Substitutions in a minibinder against a Fusobacterium DUF961 protein

The target is a DUF961 domain-containing protein from Fusobacterium: MKITELKFELGQFGKRMNLVGVEPYYTYEAGKKTDKIGGYKYTTVLMDRDYEKIDIKIEGNRLIEEQEKYDIPVKFNGLEVSFYQDFTTKNLYLKATAKNLEILK

The starting design is a 76-residue minibinder: GKSVSLEDLSPEELREFLKFVKKAAEKHPSDDFSKAFAKDVLDTLKSDGLAPKIDEEELKEFEAFVAKLKKRKSNQ

Predicted structure:
């Protein structure tokens, strides 16, 4: 089985995650970006991984109301990491997806 | 999709997985995601469930790689 066909459920990058940004991502048709929203990217600080930030994509409607700034403790359900390889450049990328998120406390 | 843990991989598949993690991180050396993911992988490899599956030499190599990543450049 090819590694690029699998989705990996590892630890949750430690336990503590704080949401710090939300922005839409758009669908692609025939390799071109459209103006149709596919879902939202949730930029999240990993409090137990040197405050490093990752983007977690959740398909569908926005789950956190628009705010001037975010600093919200969250938990992602169904958090998975996978590899994506660009056919043209052969560059290998990581992506993170989740089914939904929950606000803690 | 098909979700797996590292404990579900054969030793051969685990070696391939580690190569892919290194490739992704090397292409994007300033990328916080690759750095954080590599650290999470290393922590998982050191757990009791995976320690018997990985050659000690391979683990040391990956650990050195992760240590190298922590010297990330501060550019976006």
């Amino acid at each position: 089985m090819k590694i690029t066909e699998l989705k990996f459920e590892l630890g949750q990058f430690g336990k503590r995650m704080n949401l710090v940004g939300v922005e839409p991502y758009y669908t692609y048709e025939a390799g071109k970006k459209t103006d149709k929203i596919g879902g939202y990217k949730y930029t999240t600080v990993l409090m137990d991984r040197d405050y490093e930030k990752i983007d977690i994509k959740i398909e569908g409607n926005r789950l956190i109301e628009e705010q001037e700034k975010y600093d919200i403790p969250v938990k992602f359900n169904g958090l998975e990491v996978s590899f994506y390889q660009d056919f043209t450049t052969k560059n290998l990328y990581l992506k993170a997806t989740a089914k939904n998120l929950e606000i803690l406390k | 999709g098909k979700s797996v843990s590292l404990e579900d991989l054969s030793p051969e598949e685990l070696r391939e997985f580690l190569k892919f993690v290194k490739k992704a991180a090397e292409k994007h050396p300033s990328d916080d995601f690759s750095k954080a993911f590599a650290k999470d992988v290393l922590d998982t490899l050191k757990s009791d469930g995976l320690a018997p599956k990985i050659d000690e030499e391979e683990l040391k190599e990956f650990e050195a790689f992760v240590a190298k990543l922590k010297k990330r450049k501060s550019n976006q």

The binder's N-terminal loop pairs with the target's backbone around K7 and E9. Its first two helices cover a hydrophobic surface that includes target F8, L10, F13, F83 and L94, bordered by the charged E9, E80, R49 and E52. All structures here are modeled, so every effect on binding is a prediction, not a measurement.

Under S3→R + E13→D, the binder's predicted affinity rises. Serine at position 3 hydrogen-bonds to target E80, whereas arginine forms salt bridges with both E9 and E80. Binder D13, in helix 1, packs against target M1, which the glutamate only grazed. Charge pairing is a plausible source of the gain, though the substitutions are not separated. Both carry forward.

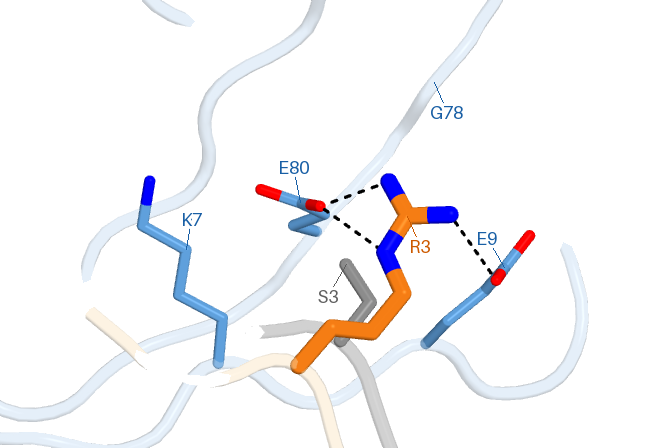
S3→R near target E9 and E80, with the old side chain gray, the new one orange and target residues blue. In every panel, a dashed line is a polar contact in that particular model; a bond that most other predictions lack is treated as absent in the text.

With R3→M + F37→L + D40→S, predicted binding worsens sharply, and the mutant is dropped. No reliable pose emerges, so we can only consider what is removed: the arginine's salt bridges, a helix 2 ring lying against target L10, F13, V81 and L94, and an aspartate that engages target R49 and the F13 backbone.

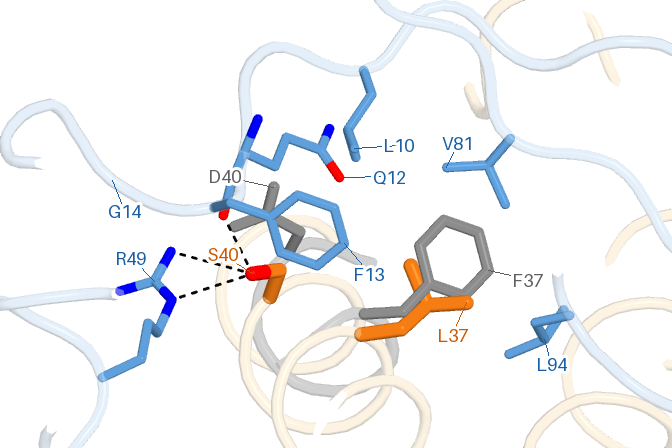
D40→S and F37→L among target L10, F13, R49, V81 and L94.

Predicted affinity after L9→P + F17→Y + D32→S + D40→E stands far below that of the best design so far. Again the model cannot place the binder with confidence. A hydroxyl at position 17 may sit poorly against target F8 and F83, or the longer acid at 40 may misfit, but neither can be singled out.

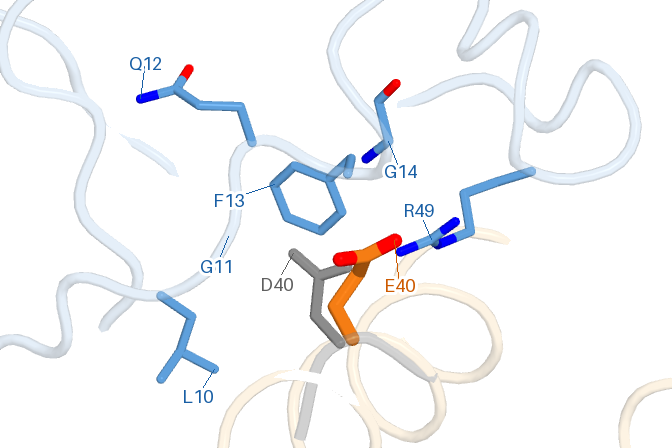
D40→E laid onto the earlier design's pose, beside target G11, F13 and R49.

D13→Q + K23→M + S34→V + D40→F leaves the modeled hold on the target about as it was, and is not kept. Binder F40 gives up the aspartate's salt bridge and hydrogen bond, but packs against target L10, Q12, F13 and R49. The new M23 and V34 reach target L92 and L94, so added hydrophobic contact may offset the polar losses.

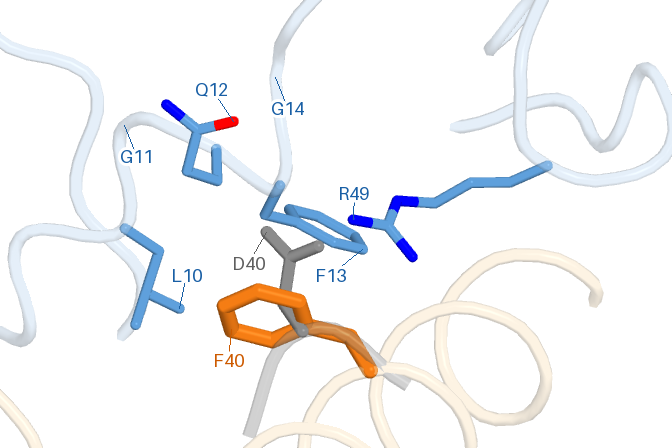
D40→F beside target L10, Q12, F13 and R49.

The mutant with L6→G + V21→I is predicted to bind far more loosely than the best design so far. It has no dependable pose. Binder L6 had rested on target F8 and L10, and glycine would remove that packing while making the loop more flexible. Extra bulk at 21, which only brushed target F83, could also contribute.

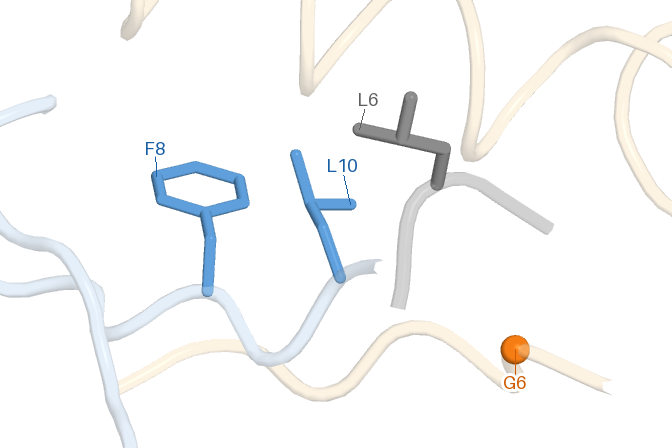
L6→G laid onto the earlier design's pose, next to target F8 and L10.

The complex bearing V4→R + S34→M + A36→T + D40→W is likely looser than with the best design so far. Arginine at 4 loses the valine's contact with target F8, and binder K2 loses its backbone pairing. Tryptophan at 40 packs on target F8 and L10 but abandons F13 and R49. New contacts from binder M34 and T36 apparently do not compensate.

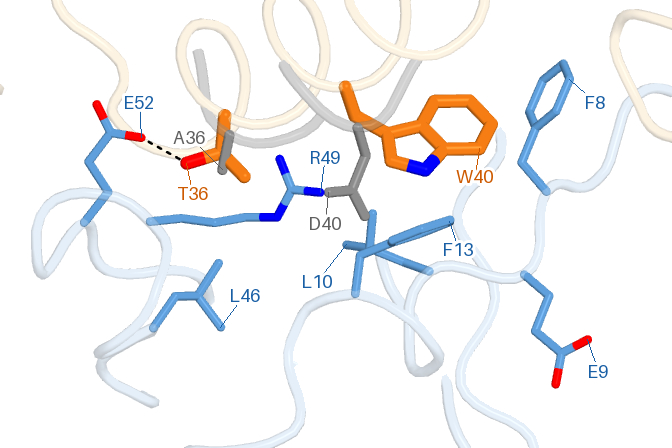
D40→W and A36→T near target F8, L10, L46, R49 and E52.

Under K27→Q + A64→G, computed affinity moves upward. At the end of helix 1, glutamine keeps the lysine's packing on target N91 and adds a hydrogen bond to the L92 backbone, which binder H28 now bonds to as well. Position 64, in helix 3, makes no lasting target contact, so the amide is the likelier contributor. Both are kept.

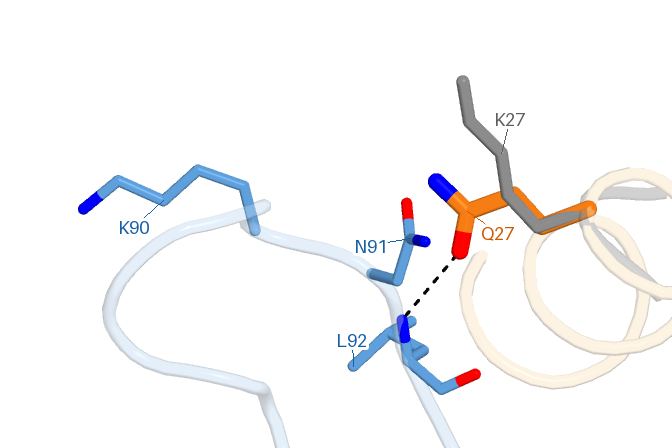
K27→Q beside target K90, N91 and L92.

With L9→A + F33→L + D43→V, modeled binding falls steeply, and the mutant is set aside. Leucine at 33 keeps most of the phenylalanine's pocket but no longer reaches target V81. Valine at 43 loses the salt bridge to target R49, and alanine at 9 gives up light contacts with the target's N-terminal segment. The losses may add together.

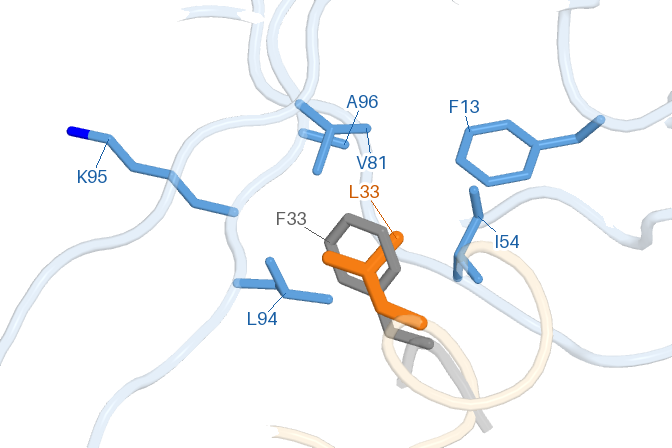
F33→L among target F13, I54, V81, L94, K95 and A96.

Predicted affinity after K39→R + K73→P stands roughly level with that of the best design so far, which stays in place. Arginine at 39 retains the salt bridge to target D50, loses the one to E52 and brings its charge close to R49. Binder K73 had hardly touched the target. Both positions seem fairly forgiving.

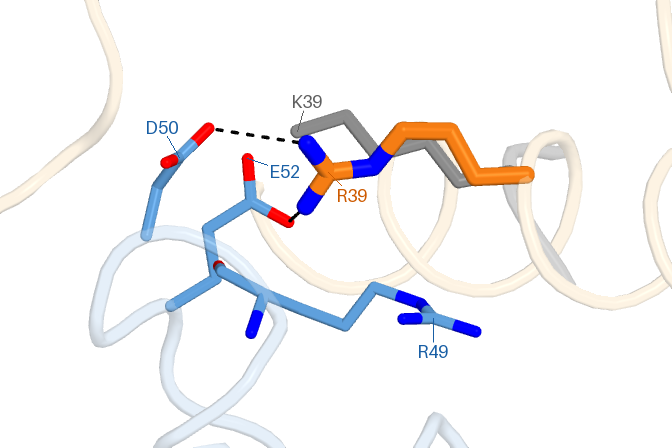
K39→R near target R49, D50 and E52.

R3→S + Q27→K + D32→S + D40→S leaves the predicted grip looser than in the best design so far. Serines at 3 and 40 keep some hydrogen bonding but lose the salt bridges to target E9, E80 and R49, and lysine at 27 loses the bond to the L92 backbone. Serine at 32 gains a hydrogen bond to target E52, but any benefit is hidden.

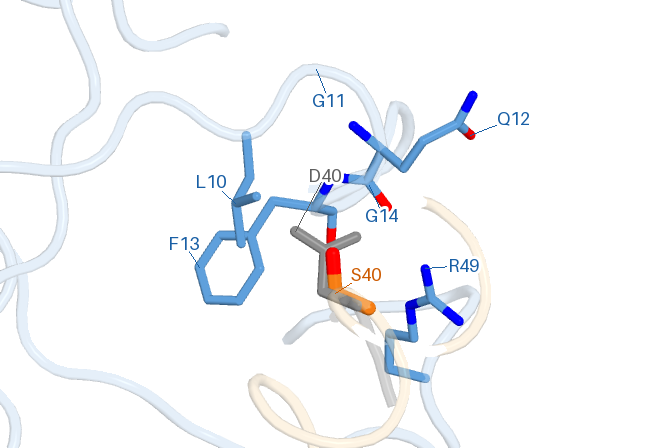
D40→S beside target G11, Q12, F13 and R49.

The mutant with D13→W + Q27→I is expected to bind more weakly than the best design so far. The tryptophan spreads over target M1, K2, I3 and L6, while isoleucine still packs on N91 but cannot hydrogen-bond to L92. More contact is no guarantee of a gain, and the missing amide may be what matters.

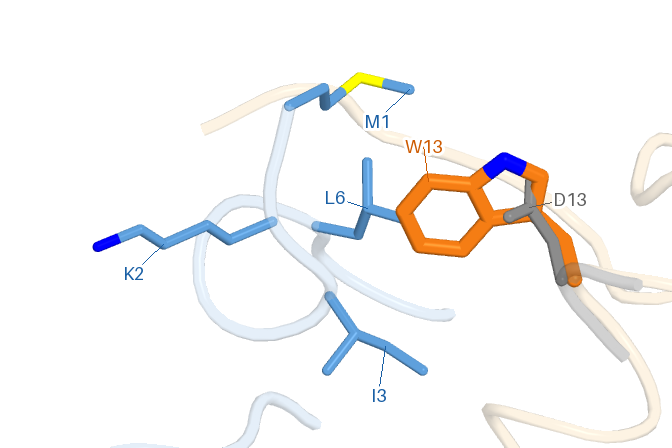
D13→W against target M1, K2, I3 and L6.

The complex bearing D32→S + K39→T + D43→E + K73→R is likely tighter than with the best design so far. Binder D32 had placed a negative charge next to target E52, and serine replaces that presumed repulsion with a hydrogen bond. Binder E43 preserves the salt bridge to target R49, T39 gives up the lysine's bridges to D50 and E52, and R73 makes no steady contact. Charge relief is a reasonable explanation, though S32 also appeared in two weaker mutants. All four go forward.

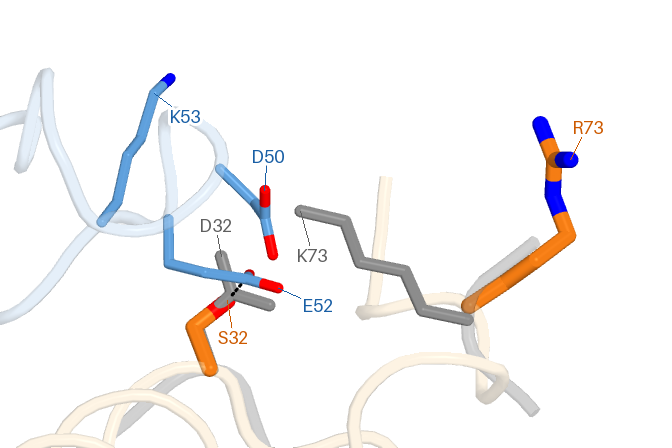
D32→S and K73→R near target D50, E52 and K53.

Under Q27→I + S32→D, predicted affinity drops, so both are discarded. Aspartate restores the like-charge pairing with target E52, despite bonding to the K53 backbone. The hydrogen bonds from binder positions 27 and 28 to target L92 also disappear. This fits the earlier readings of both sites without apportioning the loss.

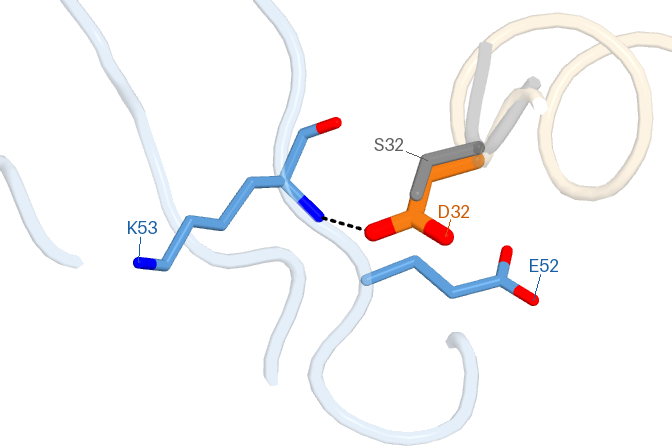
S32→D beside target E52 and K53.

With K2→R + K19→R + F20→M, computed binding holds about steady, and the best design so far is unchanged. Position 2 pairs with target E5 and K7 through its backbone, which arginine preserves, and position 19 stays off the interface. Methionine at 20 loses target T4 but still covers I3, F83 and L92, suggesting that a ring is not essential there.

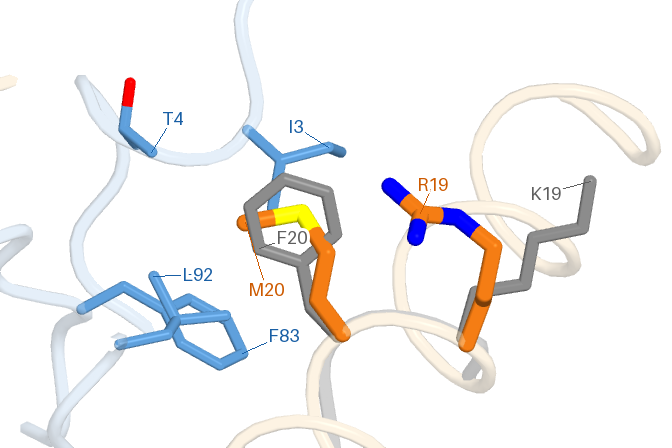
F20→M and K19→R, with target I3, T4, F83 and L92.

Modeled affinity after R3→G + S32→A stands below that of the best design so far. Glycine keeps only a backbone hydrogen bond to target E80, and binder K2 loses its pairing with the target. Alanine still touches target E52 but cannot hydrogen-bond to it. Both acidic patches lose a polar side-chain partner, which probably explains the decline.

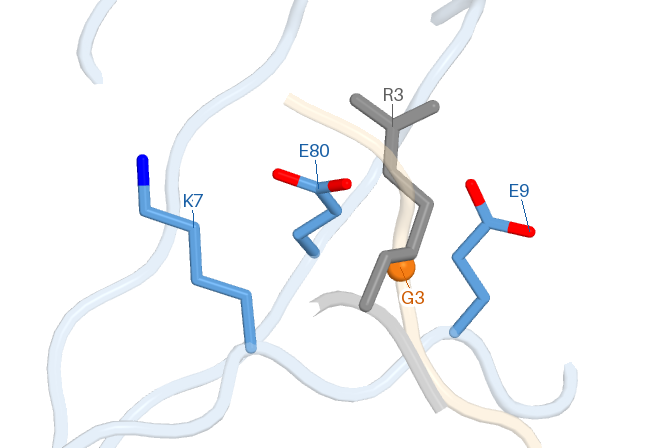
R3→G near target K7, E9 and E80.

R3→H + F33→L + T44→D leaves the predicted hold tighter, and all three are adopted. Histidine packs against and hydrogen-bonds to target E80, without the arginine's salt bridges. Leucine at 33 again loses target V81, and position 44 only grazes L10 either way. The contacts do not readily explain the gain. They do show L33 fitting the pocket, so the earlier steep fall may owe more to L9→A or D43→V.

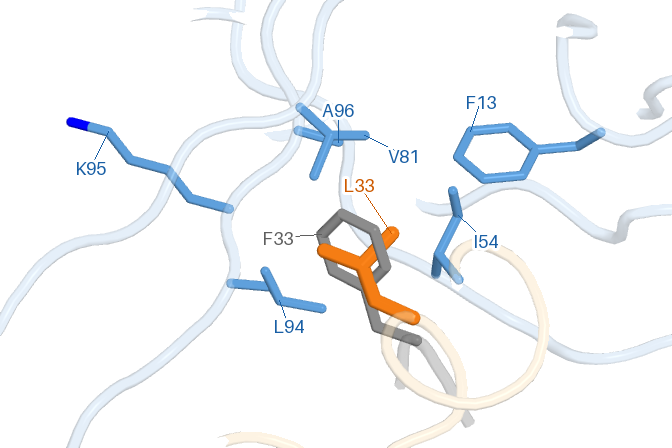
F33→L in the pocket lined by target F13, I54, V81, L94, K95 and A96.

The mutant with H3→R + V21→S is predicted to be a looser binder than the best design so far. Arginine recovers its salt bridges to target E9 and E80, and serine, like valine, only skims F83. Binder A36 loses contact with target F13. A polar residue at 21 might unsettle the helices, or histidine might simply suit this background better.

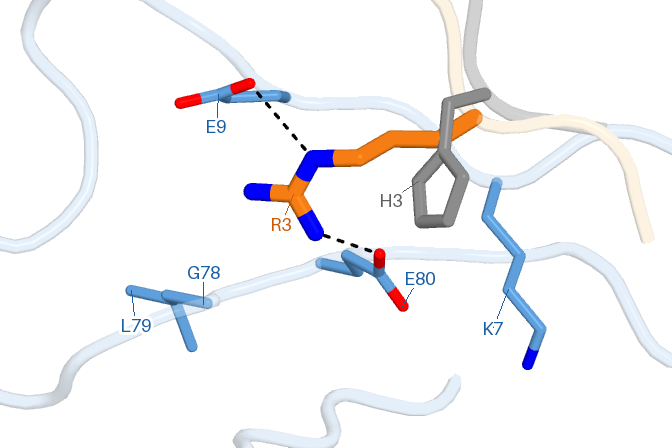
H3→R near target E9, G78 and E80.

The best design overall is therefore the one that acquired R3→H + F33→L + T44→D, and it is predicted to bind far better than the start: GKHVSLEDLSPEDLREFLKFVKKAAEQHPSDSLSKAFATDVLEDLKSDGLAPKIDEEELKEFEGFVAKLKKRRSNQ

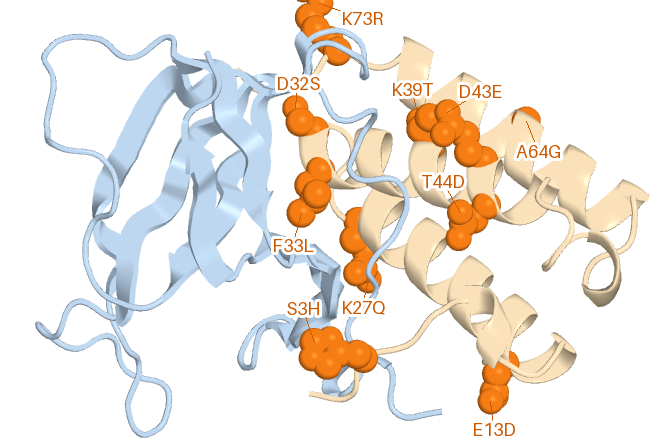
The whole final complex, with the target pale blue, the binder pale orange and side chains that differ from the start as orange spheres.

For this target, the predictions favor a hydrophobic center with well-matched polar edges, although no substitution was tested alone. Binder V4, L6, F17, F20, L33 and F37 cover the nonpolar surface, with methionine tolerated at 20 and either leucine or phenylalanine workable at 33. Backbone pairing at binder positions 2 and 4 secures the N-terminal loop.

Around that center, the models favor histidine or arginine at 3 facing target E80, glutamine at 27 for the L92 backbone, and serine at 32 beside E52. Acids at 40 and 43 suit target R49, and aspartate at 40 also bonds to the G11–F13 backbone, although phenylalanine was tolerated there alongside other changes. They argue against stripping the side chain from position 3 or 6, placing an acid next to target E52, trading the amide at 27 for isoleucine, or disturbing V21, and they give no reward for tryptophan's bulk at 13 or 40.